Antibody side chains at the surface of FliS

FliS is a bacterial chaperone that escorts flagellin for secretion. The site considered here is mostly helical, with exposed aromatic and aliphatic side chains among charged ones.

Target sequence: MYTNKSKNLQKYKLTEESSFIVKDKSAVISAILIELKRSMNIVVEKIESTKEWKPSDEDIKLKNTHFTKALTAIYSLQVSLNFDEGGNIALKLFQLYEYCRQQLIKGYSKKVVSGIKKAVEAIVSISEAWQIGVKNAKTA

The binder is an antibody Fv with this starting sequence: VH: QVQLVQSGAEVKKPGASVKVSCKAFGYSFIKDYMHWVRQAPGQGLEWVGWILPVLNKTNYAQKFQGRVTMTRDTSISTAYMELSRLRSDDTAVYYCARGRPGYLILDIWGQGTMVTVSS VL: DIQMTQSPSSVSASVGDRVTIACRASESVSLFLNWYQQRPGKAPQLLIYATDNLESGVPSRFSGSGSGTDFTLTINSLQPEDFATYYCQQNVEVPFTFGGGTKLEIK

Here is the predicted structure of the unmutated complex.
Amino acid sequence: MYTNKSKNLQKYKLTEESSFIVKDKSAVISAILIELKRSMNIVVEKIESTKEWKPSDEDIKLKNTHFTKALTAIYSLQVSLNFDEGGNIALKLFQLYEYCRQQLIKGYSKKVVSGIKKAVEAIVSISEAWQIGVKNAKTA
Amino acid sequence: QVQLVQSGAEVKKPGASVKVSCKAFGYSFIKDYMHWVRQAPGQGLEWVGWILPVLNKTNYAQKFQGRVTMTRDTSISTAYMELSRLRSDDTAVYYCARGRPGYLILDIWGQGTMVTVSS
Amino acid sequence: DIQMTQSPSSVSASVGDRVTIACRASESVSLFLNWYQQRPGKAPQLLIYATDNLESGVPSRFSGSGSGTDFTLTINSLQPEDFATYYCQQNVEVPFTFGGGTKLEIK
Repeated sequence: MYTNKSKNLQKYKLTEESSFIVKDKSAVISAILIELKRSMNIVVEKIESTKEWKPSDEDIKLKNTHFTKALTAIYSLQVSLNFDEGGNIALKLFQLYEYCRQQLIKGYSKKVVSGIKKAVEAIVSISEAWQIGVKNAKTA
Repeated sequence: QVQLVQSGAEVKKPGASVKVSCKAFGYSFIKDYMHWVRQAPGQGLEWVGWILPVLNKTNYAQKFQGRVTMTRDTSISTAYMELSRLRSDDTAVYYCARGRPGYLILDIWGQGTMVTVSS
Repeated sequence: DIQMTQSPSSVSASVGDRVTIACRASESVSLFLNWYQQRPGKAPQLLIYATDNLESGVPSRFSGSGSGTDFTLTINSLQPEDFATYYCQQNVEVPFTFGGGTKLEIK
């Protein structure tokens, strides 16, 4: 009987419900982008460390935990998009998040980090642009 | 409740085309993948391809490349699969199935559409 | 393309028996292995996803295990309603290929 994978996937489903109470959606999106970046970087690091002879159980656990967190974050970002108001920007963001999801799954499965690193670069760019946009809206 | 409702059975001659529809209820149609899977009589399941409605992006199994076209109408939450230049070995039940977010798991299936190709 | 091989192609068993169905991938699919149940004349239904996660409403007598290339579906204490064909499927990369199926017949 398997254990921790099932619970992590159930937590993935529950994350969507908890976001319902957030009063400042801009701050929530910023937090999700930061956590996604962090989790993808940990997955990159742990993919490389778990290729080694006799990888530690802790490293395998961290890789799997942050893989699940990254998938959850990407899902949350995609479902938060408003295509009626966001138009072409929302479509481009959805496509970019989908690229990140595909690269994360491929890299995790094949133990290859290059695509995940490119996804991290994209998330950093989005996070920086998001922060600039939020700052400008508050000073206007 | 979430469900997928497909168009009715079709009988076609070799060389013709068929277009099967799949209408989605109870979920956000545009954000989830729609897959198509077929099953010849007495045979196993065969993946045909997917469409991602929000991006109008598709991916087809190589076997069907050049003969299959997947489209959608987001205003009525409906996906379509068109298969051209039909052969007798295209006789099958064609299913649509939702790819659940995250792992793209086929969690909700339509009832199937029987397509019969005969002379 | 990743080829999925199921064995056996069919099995006969009695109510109450333990049944094991094997699925092998031609290359690693990591944890991205799903199981579907198809009752005669019906559409397939998701049974297990990501190797060992039971879909909502699936009885606990079903379990999945494995990783990489070798996977197993186990039915403990077989029930009459378990008469069906079972398919594994990888969803790590397109095309999302299925195994050939295992027909479970109740004696």

Binder residues are marked HC (heavy chain) or LC (light chain), and unmarked residues belong to FliS. Numbering is sequential along each chain. All structures and changes in binding described here are computed predictions rather than measurements.

At the start, the first two HC loops gather around Phe83 and Phe94, the third reaches Leu71, Tyr75 and Arg101, and the LC covers the region from Ile105 to Lys110. Each trial is compared with the parent, the best design so far.

Trial 1. HC Lys31Arg with HC Leu52Gly greatly reduces predicted binding. In the parent, both residues touch Phe94, and the lysine also lies against Phe83 and hydrogen-bonds to the backbone of Val79 and Leu81. The variant cannot be placed reliably. Glycine may leave a gap beside Phe94, but the two swaps are not separated here.

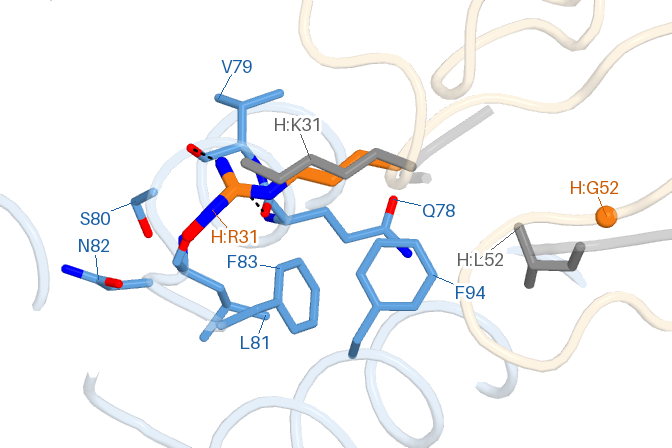
HC Lys31Arg and HC Leu52Gly, with old side chains gray, new ones orange, and target residues, including Val79, Leu81, Phe83 and Phe94, blue. Here and below, any dashes link polar atoms that lie close in one sampled model; the text follows the consensus of the predictions, so the two can differ.

Trial 2. HC Lys31Tyr with LC Ala50Asp is strongly disfavored by the calculation. A rigid ring replaces the flexible CDR-H1 lysine that reaches the target backbone, while a charge replaces a CDR-L2 methyl group that grazes Leu9. Either could be costly, and no dependable model emerges to distinguish them.

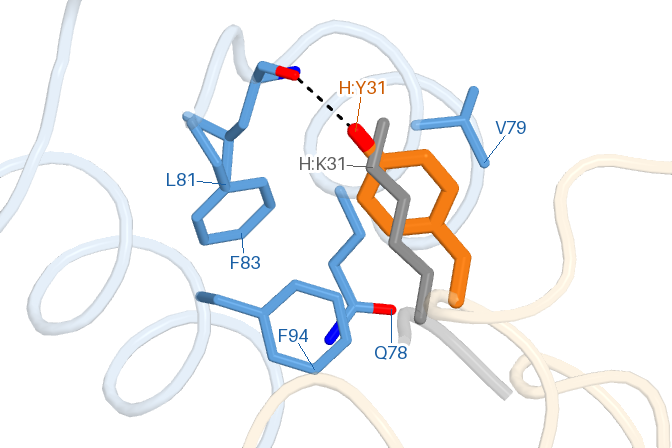
HC Lys31Tyr beside target Val79, Leu81, Phe83 and Phe94.

Trial 3. With HC Val54Phe and HC Leu55Val, predicted binding is sharply reduced. These CDR-H2 residues together cover Phe83, Leu91, Phe94 and Gln95 in the parent. The new arrangement is uncertain, but both replacements are hydrophobic, which suggests that shape matters too.

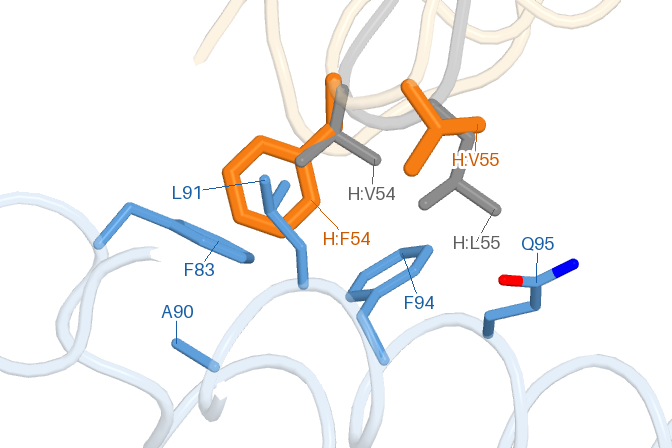
HC Val54Phe and HC Leu55Val, overlaid on the parent's pose, near target Phe83, Leu91 and Phe94.

Trial 4. HC Leu52Asn alone greatly reduces predicted binding. The CDR-H2 leucine rests on Phe94, and the variant has no trustworthy pose. Asparagine is similar in size but polar, so it probably makes a poorer cover for the aromatic ring. Lost hydrophobic contact would also fit the glycine in trial 1.

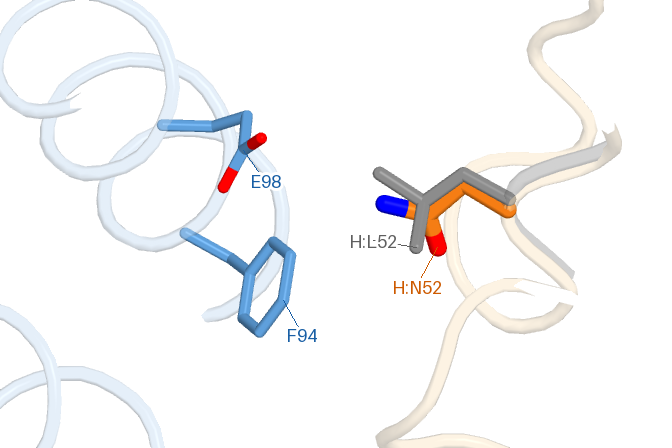
HC Leu52Asn, overlaid on the parent's pose, near target Phe94 and Glu98.

Trial 5. The pair HC Leu55Tyr and LC Tyr49Ser is heavily disfavored by the calculation. The leucine fits against Leu91, Phe94 and Gln95, whereas the framework tyrosine only brushes Lys13. Crowding at HC 55 is a plausible cause, though the variant's contacts are unresolved.

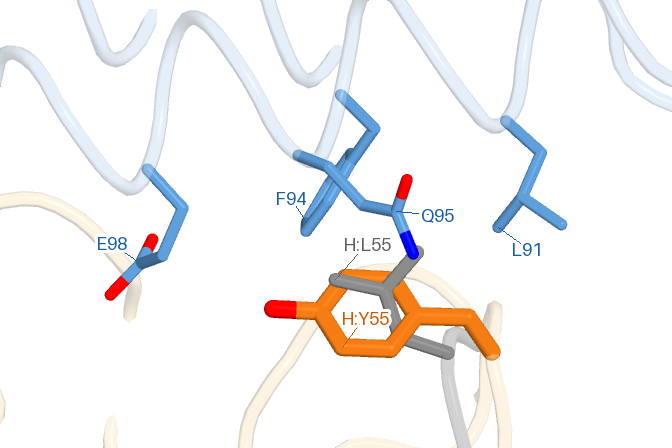
HC Leu55Tyr with target Leu91, Phe94 and Gln95.

Trial 6. After LC Ser30Leu and LC Asn53Phe, predicted binding is much reduced. The CDR-L1 serine sits against Ser109, and the CDR-L2 asparagine skims Ser6 and Leu9. Larger hydrophobic groups may fit these spots poorly, but there is no reliable structure to confirm it.

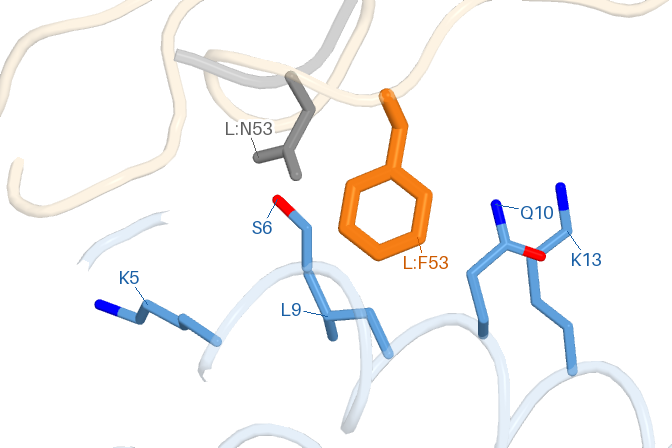
LC Asn53Phe near target Ser6, Leu9 and Lys13.

Trial 7. Combining LC Ser28Thr and LC Ser30Phe reduces predicted binding by a wide margin. Both serines lie near Ser109, with LC Ser28 making only light contact there and at Lys110. The new pose is uncertain. As in trial 6, bulk at LC 30 is suspect but is not tested alone.

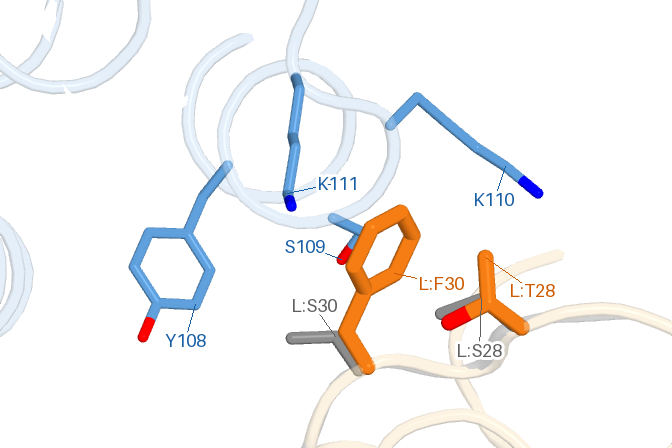
LC Ser28Thr and LC Ser30Phe, overlaid on the parent's pose, by target Ser109 and Lys110.

Trial 8. HC Leu104Thr with LC Ser28Gly is disfavored by the calculation. The CDR-H3 leucine leans on Arg101, while neither new residue keeps a consistent target contact. Interactions appear elsewhere, including a salt bridge from LC Glu55 to Lys13, but apparently do not compensate.

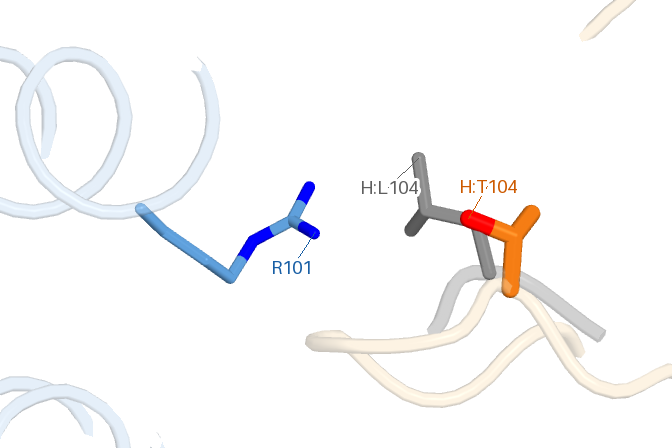
HC Leu104Thr beside target Arg101.

Trial 9. With LC Ser30Phe and LC Phe32Leu, predicted binding is reduced. The parent's LC Phe32 nestles among Phe67, Ile105, Tyr108 and Ser109, a space leucine may fill less well. Without a dependable pose, the contacts cannot explain why the loss is milder than in trial 7.

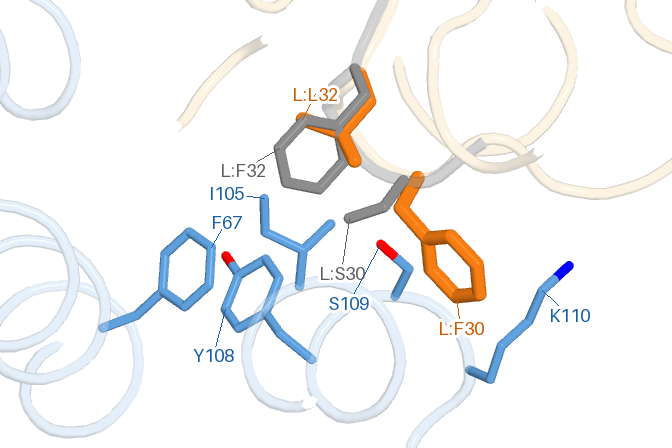
LC Ser30Phe and LC Phe32Leu, overlaid on the parent's pose, with target Phe67, Ile105, Tyr108 and Ser109.

Trial 10. The single swap HC Leu55Thr is strongly disfavored by the calculation. The variant's placement is unclear, but shorter, polar threonine probably cannot reproduce leucine's contact with Leu91, Phe94 and Gln95. The valine and tyrosine variants are also consistent with a need for leucine's shape. The starting design is still the parent.

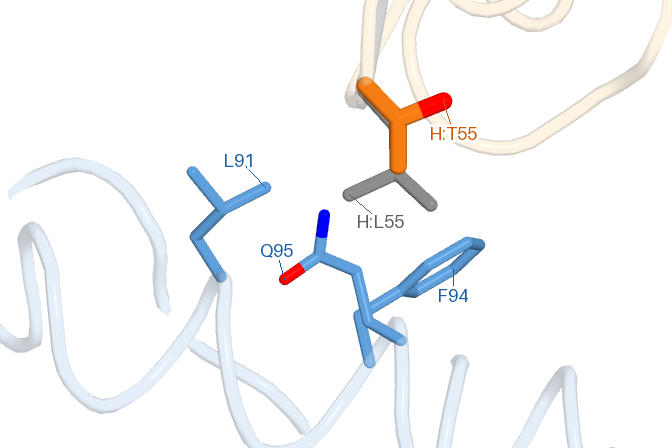
HC Leu55Thr facing target Leu91, Phe94 and Gln95.

Trial 11. HC Lys31Arg with HC Pro101Leu improves predicted binding. Arginine keeps lysine's contacts with Phe83, Phe94 and the Leu81 backbone, though not the bond to Val79. The pose shifts: where proline met Tyr75, leucine meets Tyr12 and Lys13, and its backbone hydrogen-bonds to Glu16. HC Arg100 gains a salt bridge to Glu16, while HC Tyr103 leaves Leu71 and HC Leu104 leaves Arg101. Removing proline may let CDR-H3 resettle, but neither swap earns separate credit. Arginine's acceptance here points toward HC Leu52Gly as the trouble in trial 1. Both new swaps are carried forward.

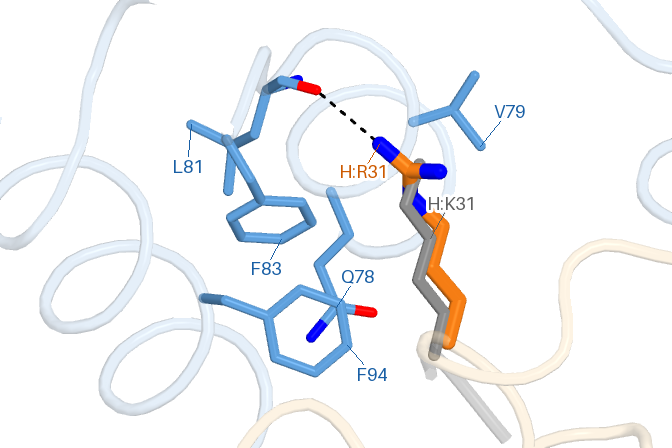
HC Lys31Arg beside target Val79, Leu81, Phe83 and Phe94.

Trial 12. HC Gly102Pro is favored by the calculation and joins the parent. Glycine only grazes Tyr12, Glu16 and Arg101, whereas proline lies against Leu71 and Tyr75 and hydrogen-bonds to Arg101 through its backbone. The pose moves again, bringing HC Leu101 onto Tyr75 and Arg101 and bonding HC Arg31 to the Val79 backbone, although the Glu16 salt bridge is lost. Proline likely helps by adding nonpolar surface and stiffening the loop.

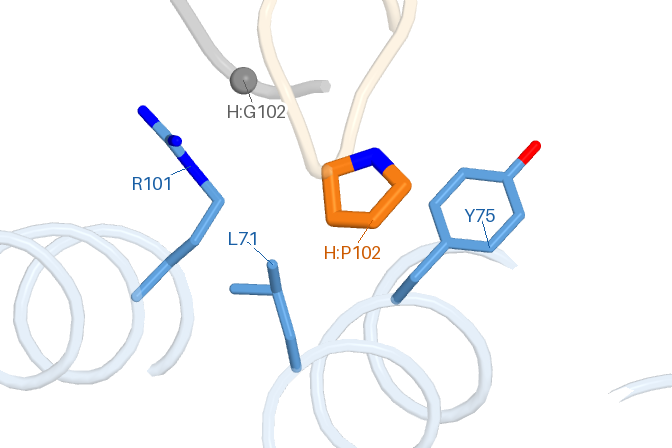
HC Gly102Pro with target Leu71, Tyr75 and Arg101.

Trial 13. With HC Arg31Tyr and HC Pro102Gln, predicted binding is greatly reduced. Arginine hydrogen-bonds to the backbone of Gln78, Val79 and Leu81. In the altered pose, tyrosine retains only the Leu81 bond, although it touches Val79, Phe83 and Phe94. Glutamine stays against Leu71 and Tyr75 but bonds to Thr72 instead of Arg101. Lost hydrogen bonds and a looser loop could both contribute.

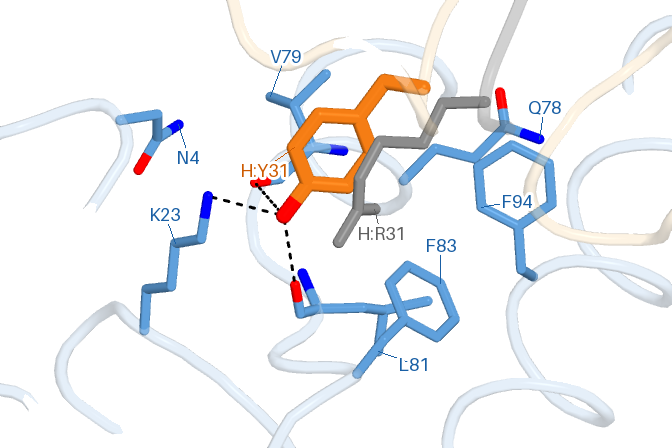
HC Arg31Tyr among target Gln78, Val79, Leu81, Phe83 and Phe94.

Trial 14. HC Pro102Arg by itself reduces predicted binding. As the pose shifts, arginine keeps Tyr75 and bonds to Thr72, but gives up Leu71 and the backbone bond to Arg101. Glutamine made the same exchange of hydrogen bonds, which suggests that reaching Thr72 is no substitute for proline's compact fit.

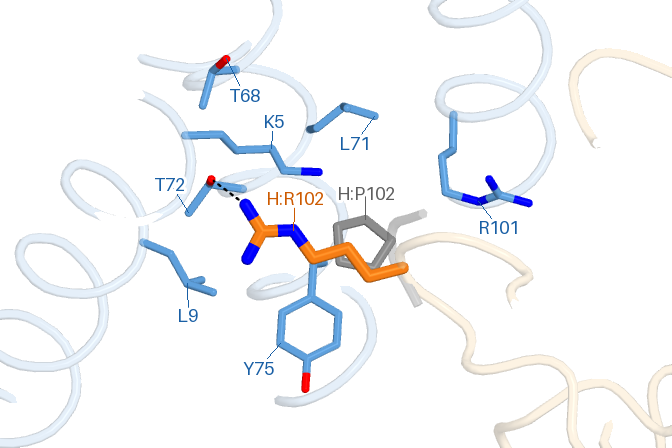
HC Pro102Arg near target Leu71, Thr72, Tyr75 and Arg101.

Trial 15. The pair HC Asp32Gln and HC Leu104Asp is favored by the calculation. In CDR-H1, the old aspartate has no lasting target contact, while the longer glutamine hydrogen-bonds to Tyr75. HC Leu104 rests on Arg101 in this parent, and its replacement only brushes that residue, with no salt bridge despite the opposite charge. The Tyr75 bond is a plausible source of the gain, but its effect is not isolated. Both swaps are kept.

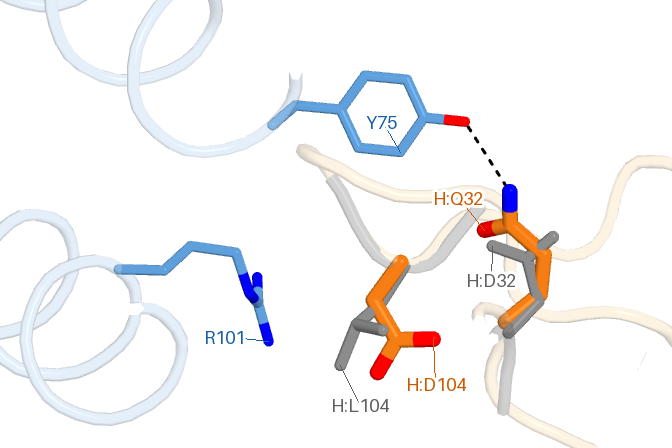
HC Asp32Gln and HC Leu104Asp with target Tyr75 and Arg101.

Trial 16. HC Asp104Asn with LC Asn53Lys leaves predicted binding essentially unchanged, and the parent stays. HC 104 remains at the fringe of Arg101, and neither residue at LC 53 engages the target steadily. A salt bridge from LC Glu27 to Lys110 appears without evident benefit. The negative charge at HC 104 therefore seems dispensable.

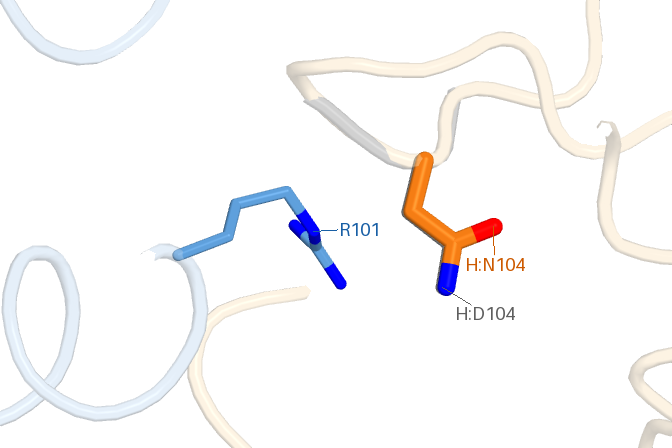
HC Asp104Asn beside target Arg101.

The best design overall is that of trial 15, with predicted binding greatly improved over the start. It carries HC Lys31Arg, HC Asp32Gln, HC Pro101Leu, HC Gly102Pro and HC Leu104Asp, and its interface is modelled with confidence.

Final sequence: VH: QVQLVQSGAEVKKPGASVKVSCKAFGYSFIRQYMHWVRQAPGQGLEWVGWILPVLNKTNYAQKFQGRVTMTRDTSISTAYMELSRLRSDDTAVYYCARGRLPYDILDIWGQGTMVTVSS VL: DIQMTQSPSSVSASVGDRVTIACRASESVSLFLNWYQQRPGKAPQLLIYATDNLESGVPSRFSGSGSGTDFTLTINSLQPEDFATYYCQQNVEVPFTFGGGTKLEIK

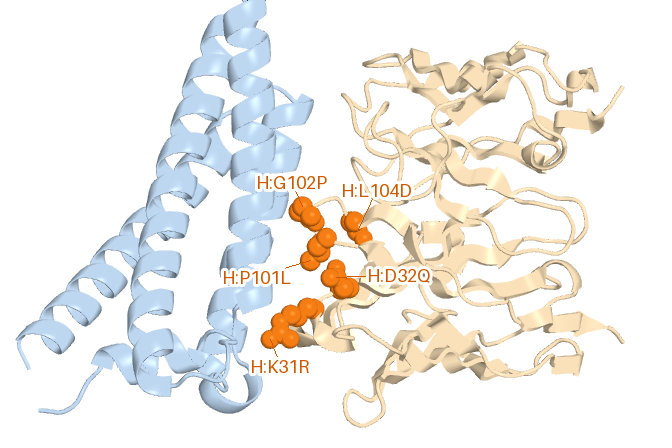
The whole final complex, with FliS pale blue, the binder pale orange, and side chains that differ from the start as orange spheres.

The predictions favor a closely fitted aliphatic cover over Phe83 and Phe94, supplied by HC Ile30, HC Leu52, HC Val54 and HC Leu55. Beside it, they favor a long hydrogen-bond donor such as HC Arg31 to reach the backbone of Val79 and Leu81. Around Leu71, Tyr75 and Arg101, the preferred combination is rigid HC Pro102, hydrophobic HC Leu101 and a polar contact from HC Gln32. Aromatic LC Phe32 fills the space by Phe67, Ile105 and Tyr108. HC Tyr33 bonds to Glu98 and Gln102, and LC Glu93 pairs with Lys110, though neither binder position is varied.

Single swaps argue against small polar residues at HC 52 and HC 55, and against arginine at HC 102. Paired swaps argue, less firmly, against aromatic rings at HC 31, HC 54 and HC 55, and against bulk in place of LC Ser30.